Scientist: The target is the HTH-type transcriptional activator HxlR: MRVCSEGFDEAFIDENRDMYAISFTQYILSGRWKHFILWYLREGPRRYSDIKKYLGGLSQGSLTKQLRELEQDGVIQREVYPEVPPRVEYSLTDRGKKLLPILEKMEAFGREYGG

The starting antibody Fv, with its heavy (HC) and light (LC) chains each numbered sequentially, is: VH: EVQLVQSGAEVKKPGASVKVSCKASGYIDDDDDYYWVRQAPGQGLEWIGEIDAETGNTNFNEKFKSRATLTVDTSTSTAYLELSSLRSEDTAVYYCAREGEETYWGQGTLVTVSS VL: DIQMTQSPSSLSASVGDRVTITCKASQNIDEDLAWFQQKPGKAPKGLIYSADYLESGVPSRFSGSGSGTDFTLTISSLQPEDFATYYCQQDKYLPYTFGQGTKVEIK

Modelled complex:
Amino acid sequence: MRVCSEGFDEAFIDENRDMYAISFTQYILSGRWKHFILWYLREGPRRYSDIKKYLGGLSQGSLTKQLRELEQDGVIQREVYPEVPPRVEYSLTDRGKKLLPILEKMEAFGREYGG
Amino acid sequence: EVQLVQSGAEVKKPGASVKVSCKASGYIDDDDDYYWVRQAPGQGLEWIGEIDAETGNTNFNEKFKSRATLTVDTSTSTAYLELSSLRSEDTAVYYCAREGEETYWGQGTLVTVSS
Amino acid sequence: DIQMTQSPSSLSASVGDRVTITCKASQNIDEDLAWFQQKPGKAPKGLIYSADYLESGVPSRFSGSGSGTDFTLTISSLQPEDFATYYCQQDKYLPYTFGQGTKVEIK
Repeated sequence: MRVCSEGFDEAFIDENRDMYAISFTQYILSGRWKHFILWYLREGPRRYSDIKKYLGGLSQGSLTKQLRELEQDGVIQREVYPEVPPRVEYSLTDRGKKLLPILEKMEAFGREYGG
Repeated sequence: EVQLVQSGAEVKKPGASVKVSCKASGYIDDDDDYYWVRQAPGQGLEWIGEIDAETGNTNFNEKFKSRATLTVDTSTSTAYLELSSLRSEDTAVYYCAREGEETYWGQGTLVTVSS
Repeated sequence: DIQMTQSPSSLSASVGDRVTITCKASQNIDEDLAWFQQKPGKAPKGLIYSADYLESGVPSRFSGSGSGTDFTLTISSLQPEDFATYYCQQDKYLPYTFGQGTKVEIK
């Protein structure tokens, strides 16, 4: 789990626990790519190459970093199936699926006000 | 573990062609890019081009585009670089690399062009 | 093509030293920079991708930082197996160009 409290002292965090909870969720979704990846996975498991093609403009090294961070945050999982050759798929965890309603609210706001 | 095994060293005369093979094993069932890099003696690394193993689509460094051909034989998991109209300055170690979740390199193939 | 300029071209260092290598891109490449290690007679080995993310199996004494045009590879405590040539490579724009390399030698 990546640390989202960087730059805040403990007293500030204790006094602002509701804002820290919001910041934790924002930190998981940070950057240009993670919401696209999570949204793409809503319909089921995807292979690395599927995600790369979907994102188009993301380098291979950057995609791997995004996936490892999402995996470290517990919102996606990597599964290896024992075929020949082995098949690897990425999917949302139960925690990751709980982000989908949040993304839906972000989409609704964007459609109404983002233009 | 991914392994890339390249074909053996070659000695060519100016004007000839060379075809270097790169056999992959231990990879997951996912369509990754192969790319090729060369290194002249005592020099740095130079990117030649890449091929999408699934579609056969290629991108080249313009320096090599007129003389380089990249192919993949999916039945043998083998990528090929063919370089034509060889010159003495094409003397180099040629490396293949395969990009998946991480990048894996072949051992290199020395191509010597001399009269 | 994007030019990648490494500094220094070579350095001499002792085991245990902190080593810093820089890489400058001729234009913005965001975080799309990789670092490679190459020992004589061997293929390059990936160390870091996306500027700061270590490849699996790479010792934690290696770290990367930077974004945009200025990037740094740091070895916090140089080990005997770290004497090698180090290359940066941008992978944002074709062709994916390399820096000229930095040779790290034993003092």

All structures and binding outcomes here are predicted rather than measured.

The first mutant is HC E99A with LC S50I/D52S. HC E99 rests against target Q60, LC S50 hydrogen-bonds to target S62, and LC D52 forms a salt bridge with target K65. What does this do to binding?

Colleague: It is predicted to weaken binding greatly. No reliable pose emerges, so the individual effects are unknown, though removing two acids may matter on this basic surface.

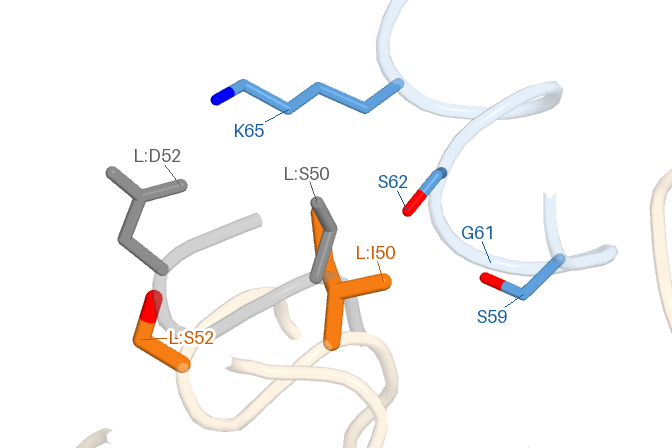
LC S50I/D52S near target S62 and K65, with old side chains gray, new ones orange and target residues blue. The close-ups each come from a single predicted structure, whose polar contacts are dashed; the text counts only contacts that most of the models share.

Scientist: Next is HC Y27D/D31N/G100N with LC D30R. HC Y27 and D31 graze the target, the HC G100 backbone bonds to target Q60, and LC D30 pairs with target R32. How does it compare with the parent sequence?

Colleague: It is modelled to bind more weakly. HC N31 and N100 add hydrogen bonds, but LC R30 puts a positive charge beside target R32, a plausible contributor.

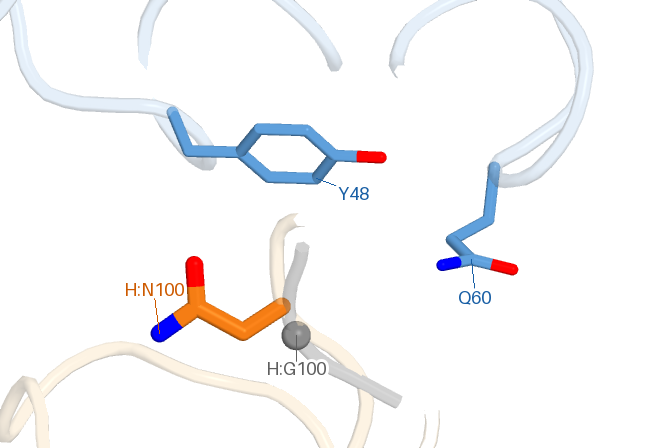
HC G100N beside target Y48 and Q60.

Scientist: In HC D30P/A53P/E54K/N57K, D30 hydrogen-bonds to target Y48 and S49, E54 pairs with target K53, and the other two make no steady contact. Is this mutant worse?

Colleague: No, the predictions are comparable, so the parent sequence stays. Those contacts disappear, but HC D29 picks up the bonds to target S49, perhaps compensating.

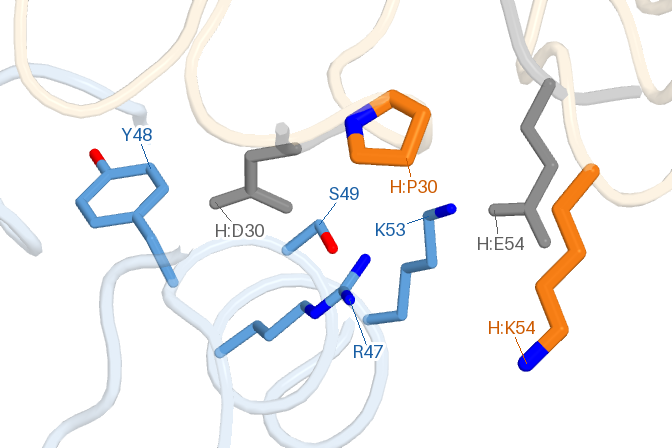
HC D30P/E54K near target R47, S49 and K53.

Scientist: Take HC I28R/E99S with LC Y49D. HC I28 lies against target V88, HC E99 against target Q60, and LC framework residue Y49 across target G61, T64 and K65. Gain or loss?

Colleague: A predicted loss. HC S99 still meets target Q60, but HC R28 leaves target V88 and LC D49 reaches only target G61. Trading nonpolar packing for charges may be the cost.

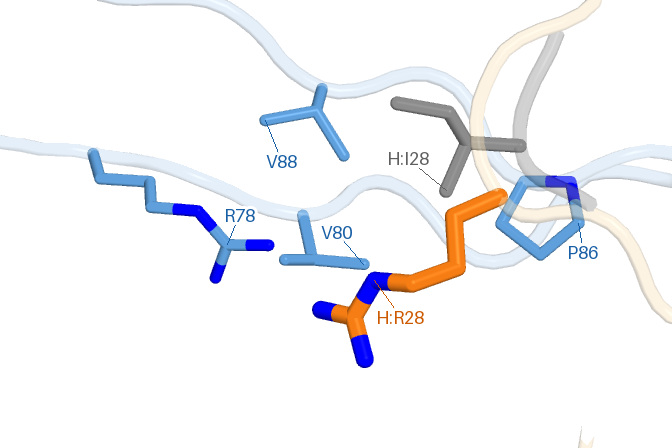
HC I28R near target P86 and V88.

Scientist: Now HC D30N with LC E31I/S50Y. HC D30 bonds to target Y48 and S49, LC E31 pairs with target R32, and LC S50 sits against target S62 and K65. Does this reduce binding?

Colleague: Yes, sharply in the prediction, with no dependable pose. Both mutants that enlarge LC S50 fare this way, suggesting limited room, though neither isolates that substitution.

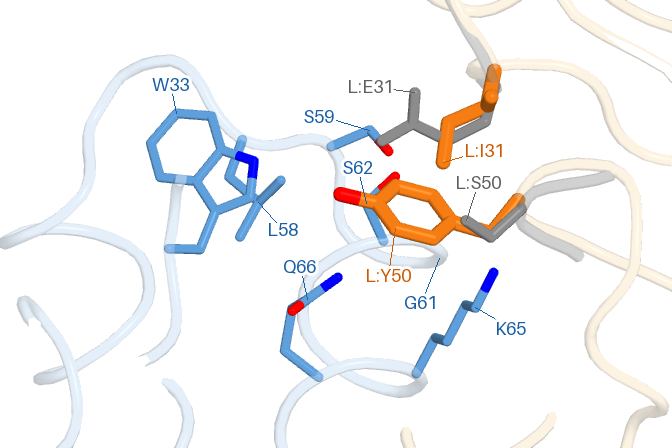
LC S50Y/E31I laid onto the parent sequence's pose, near target W33, S62 and K65.

Scientist: HC D31 only brushes target R47 and S49. What does HC D31E do alone?

Colleague: It weakens predicted binding. The longer acid pairs with target R47 and bonds to target S49, but approaches the like-charged target D50, while HC I28 loses target V88. Those costs may outweigh the new bonds.

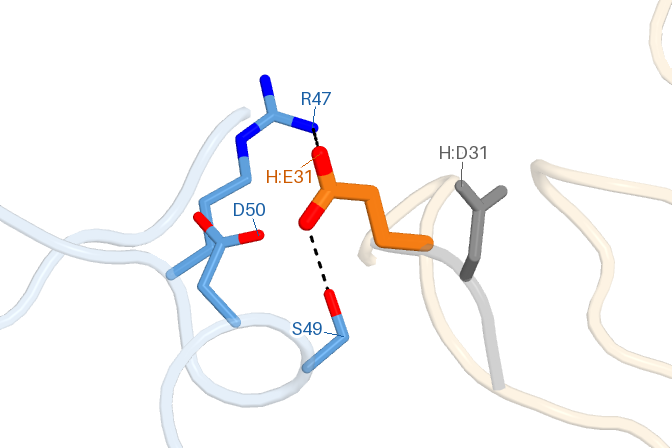
HC D31E beside target R47, S49 and D50.

Scientist: HC I28G removes the side chain resting on target V88. How does that compare with the parent sequence?

Colleague: It is expected to bind more weakly. Glycine only skims target P85 and P86, and HC D29 loses its backbone bonds to target R47 and P86. The isoleucine probably helps seat CDR-H1.

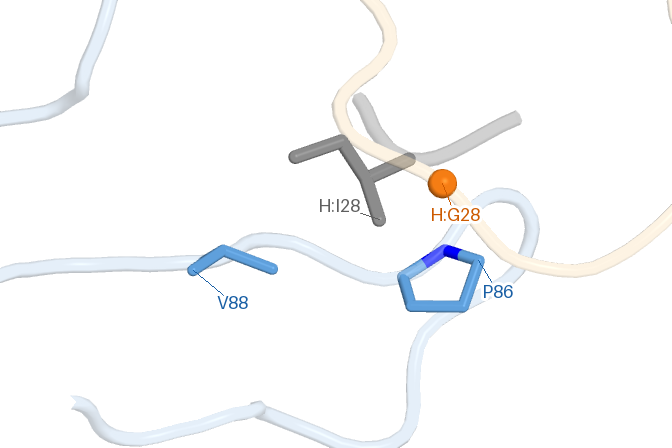
HC I28G near target P86 and V88.

Scientist: LC Y49I replaces the ring lying over target G61, T64 and K65. Is it worse?

Colleague: No, it is predicted to be better, and becomes the parent sequence. Isoleucine keeps target G61 and T64 and releases K65. A smaller nonpolar group may fit this helix better, though no added contact explains the gain.

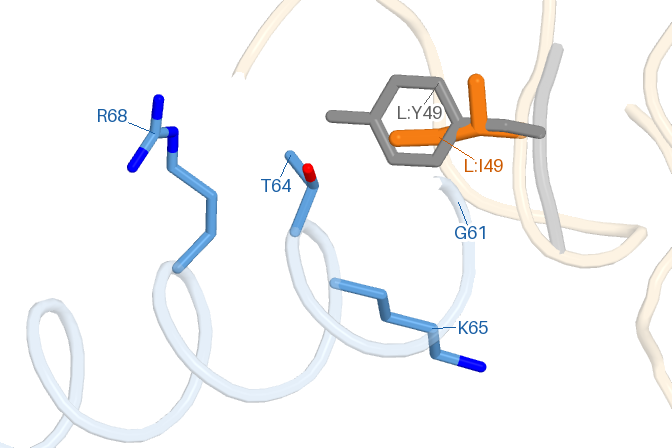
LC Y49I against target G61, T64 and K65.

Scientist: HC E102, in CDR-H3, is at the edge of target Q60. Is HC E102S a gain or a loss?

Colleague: Seemingly neither in the prediction, so it is not kept. Serine makes no steady contact, and although CDR-H1 contacts rearrange, this acid appears dispensable.

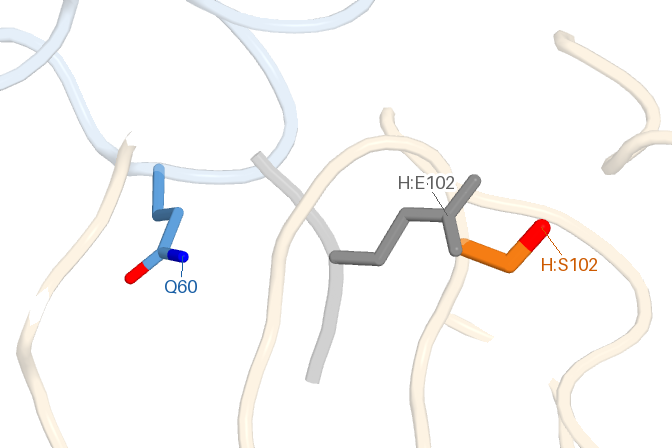
HC E102S near target Q60.

Scientist: Consider HC I28T/D30P/T103I with LC I49M. HC I28 meets target V88, HC D30 bonds to the target Y48 backbone, HC T103 grazes target Q60, and LC I49 covers target G61 and T64. Does this reduce binding?

Colleague: No, predicted binding increases, and all four carry forward. HC T28 spans target P86 and V88, HC I103 settles against target Q60, and LC M49 keeps the same partners. HC P30 makes little contact, but HC D29 again gains bonds to target S49. The added packing may help, though no substitution can take sole credit.

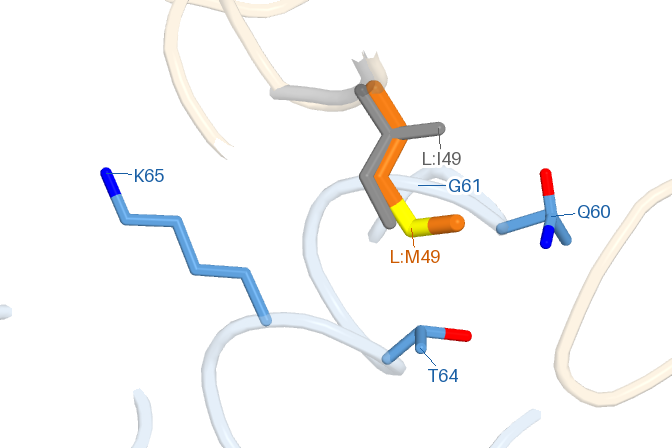
LC I49M against target G61 and T64.

Scientist: In HC Y27F/D31G/G56K, Y27 rests on target P85, D31 now pairs with target R47, and G56 has no steady partner. What happens to binding?

Colleague: It is predicted to strengthen, making this the parent sequence. The HC G31 backbone bonds to target K53, and HC E54 takes up the salt bridge with target R47. HC F27 makes little contact and HC K56 none that lasts. Glycine may let the loop approach more closely, but it is not tested alone.

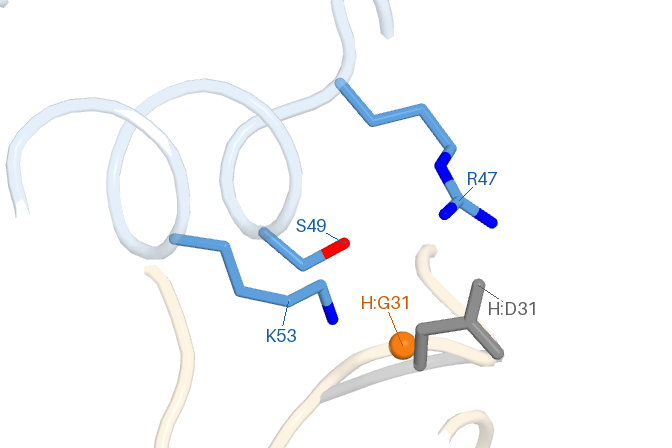
HC D31G near target R47, S49 and K53.

Scientist: Next is HC G31L/E99D/I103Y. G31 bonds to target K53, E99 now pairs with target K52, and both E99 and I103 touch target Q60. How does it compare?

Colleague: Modelled binding is weaker. HC D99 and Y103 keep those partners, but HC L31 loses the backbone bond, and HC D29 and E54 both lose their salt bridges to target R47. Bulk at HC 31 may disturb that network.

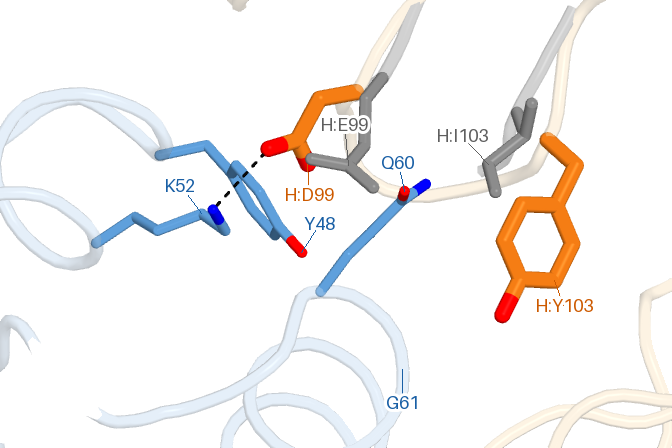
HC E99D/I103Y near target K52 and Q60.

Scientist: HC E101 pairs with target R68 and R78, rests on target Y48, and hydrogen-bonds to target Q60, T64 and Y90. Is HC E101D worse?

Colleague: Yes, it is predicted to be worse. Aspartate keeps both salt bridges, but its backbone bond to target Q60 goes, as does the HC G31 bond to target K53. The shorter side chain probably makes the binder shift to reach the arginines.

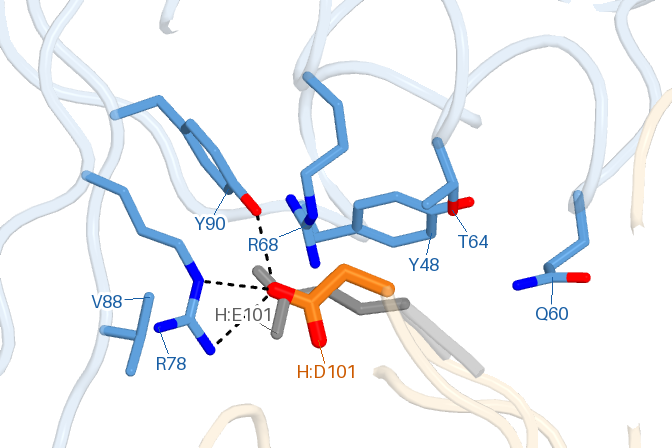
HC E101D among target Y48, Q60, R68, R78 and Y90.

Scientist: Then HC F27Y/G31Y/E99S/E101K. F27 skims target P85, G31 bonds to target K53, E99 pairs with target K52, and E101 with target R68 and R78. Gain or loss?

Colleague: A large predicted loss. HC K101 faces two arginines with its own positive charge, the likeliest cause. HC S99 also loses its salt bridge and HC Y31 its backbone bond, so the blame may be shared.

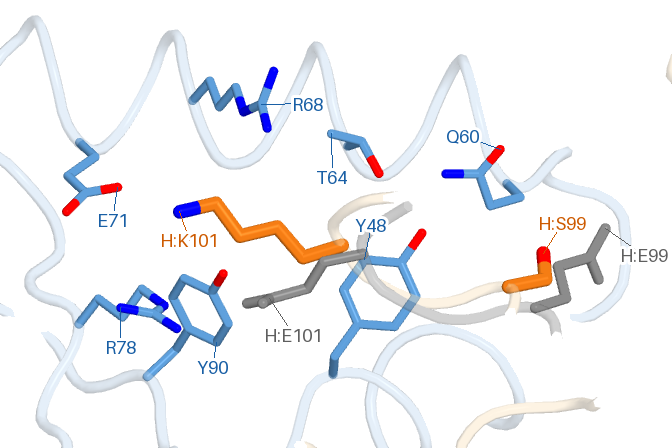
HC E101K/E99S near target Q60, R68 and R78.

Scientist: In HC G26K/T28Q/G100N, G26 grazes target P85, T28 lies on target P86 and V88, and the G100 backbone bonds to target Y48 and Q60. Does this reduce binding?

Colleague: Yes, in the prediction. HC Q28 and N100 keep those contacts and HC K26 has no steady partner, while HC D33 loses a salt bridge to target K52. The contacts offer little explanation, though both mutants containing HC G100N fare worse.

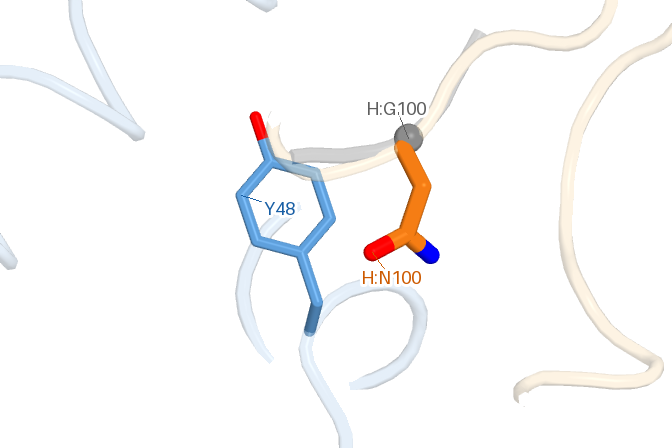
HC G100N beside target Y48.

Scientist: Which design is best overall?

Colleague: The one carrying HC Y27F/I28T/D30P/D31G/G56K/T103I and LC Y49M, which is predicted to bind far better than the start, with a confidently modelled interface: VH: EVQLVQSGAEVKKPGASVKVSCKASGFTDPGDDYYWVRQAPGQGLEWIGEIDAETKNTNFNEKFKSRATLTVDTSTSTAYLELSSLRSEDTAVYYCAREGEEIYWGQGTLVTVSS VL: DIQMTQSPSSLSASVGDRVTITCKASQNIDEDLAWFQQKPGKAPKGLIMSADYLESGVPSRFSGSGSGTDFTLTISSLQPEDFATYYCQQDKYLPYTFGQGTKVEIK

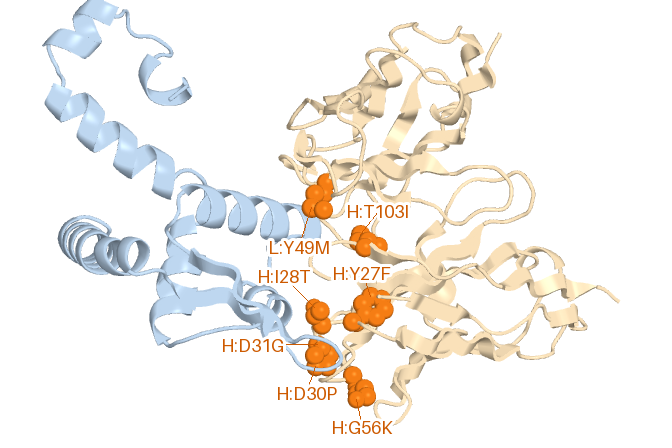
The final complex, with the target pale blue, the binder pale orange and side chains that differ from the start as orange spheres.

Scientist: What does this target want from a binder?

Colleague: The predictions favor acids placed against its basic residues. The clearest case is HC E101 at target R68 and R78, where length matters as well as charge. HC D29 and E54 meet target R47, HC D33 and E99 meet target K52, and HC D52 meets target K53. LC D30 and E31 pair with target R32, and LC D52 with target K65.

They also favor modest packing groups: isoleucine or methionine at LC 49 over target G61 and T64, isoleucine or threonine at HC 28 on target V88, and perhaps isoleucine at HC 103 against target Q60. Glycine at HC 31 and 100 and serine at LC 50 look preferable to larger residues, though that rests mostly on combined substitutions.

They argue against positive charges facing the target's arginines, removing the HC 28 side chain, and extending an acid toward target D50, even when it adds a salt bridge.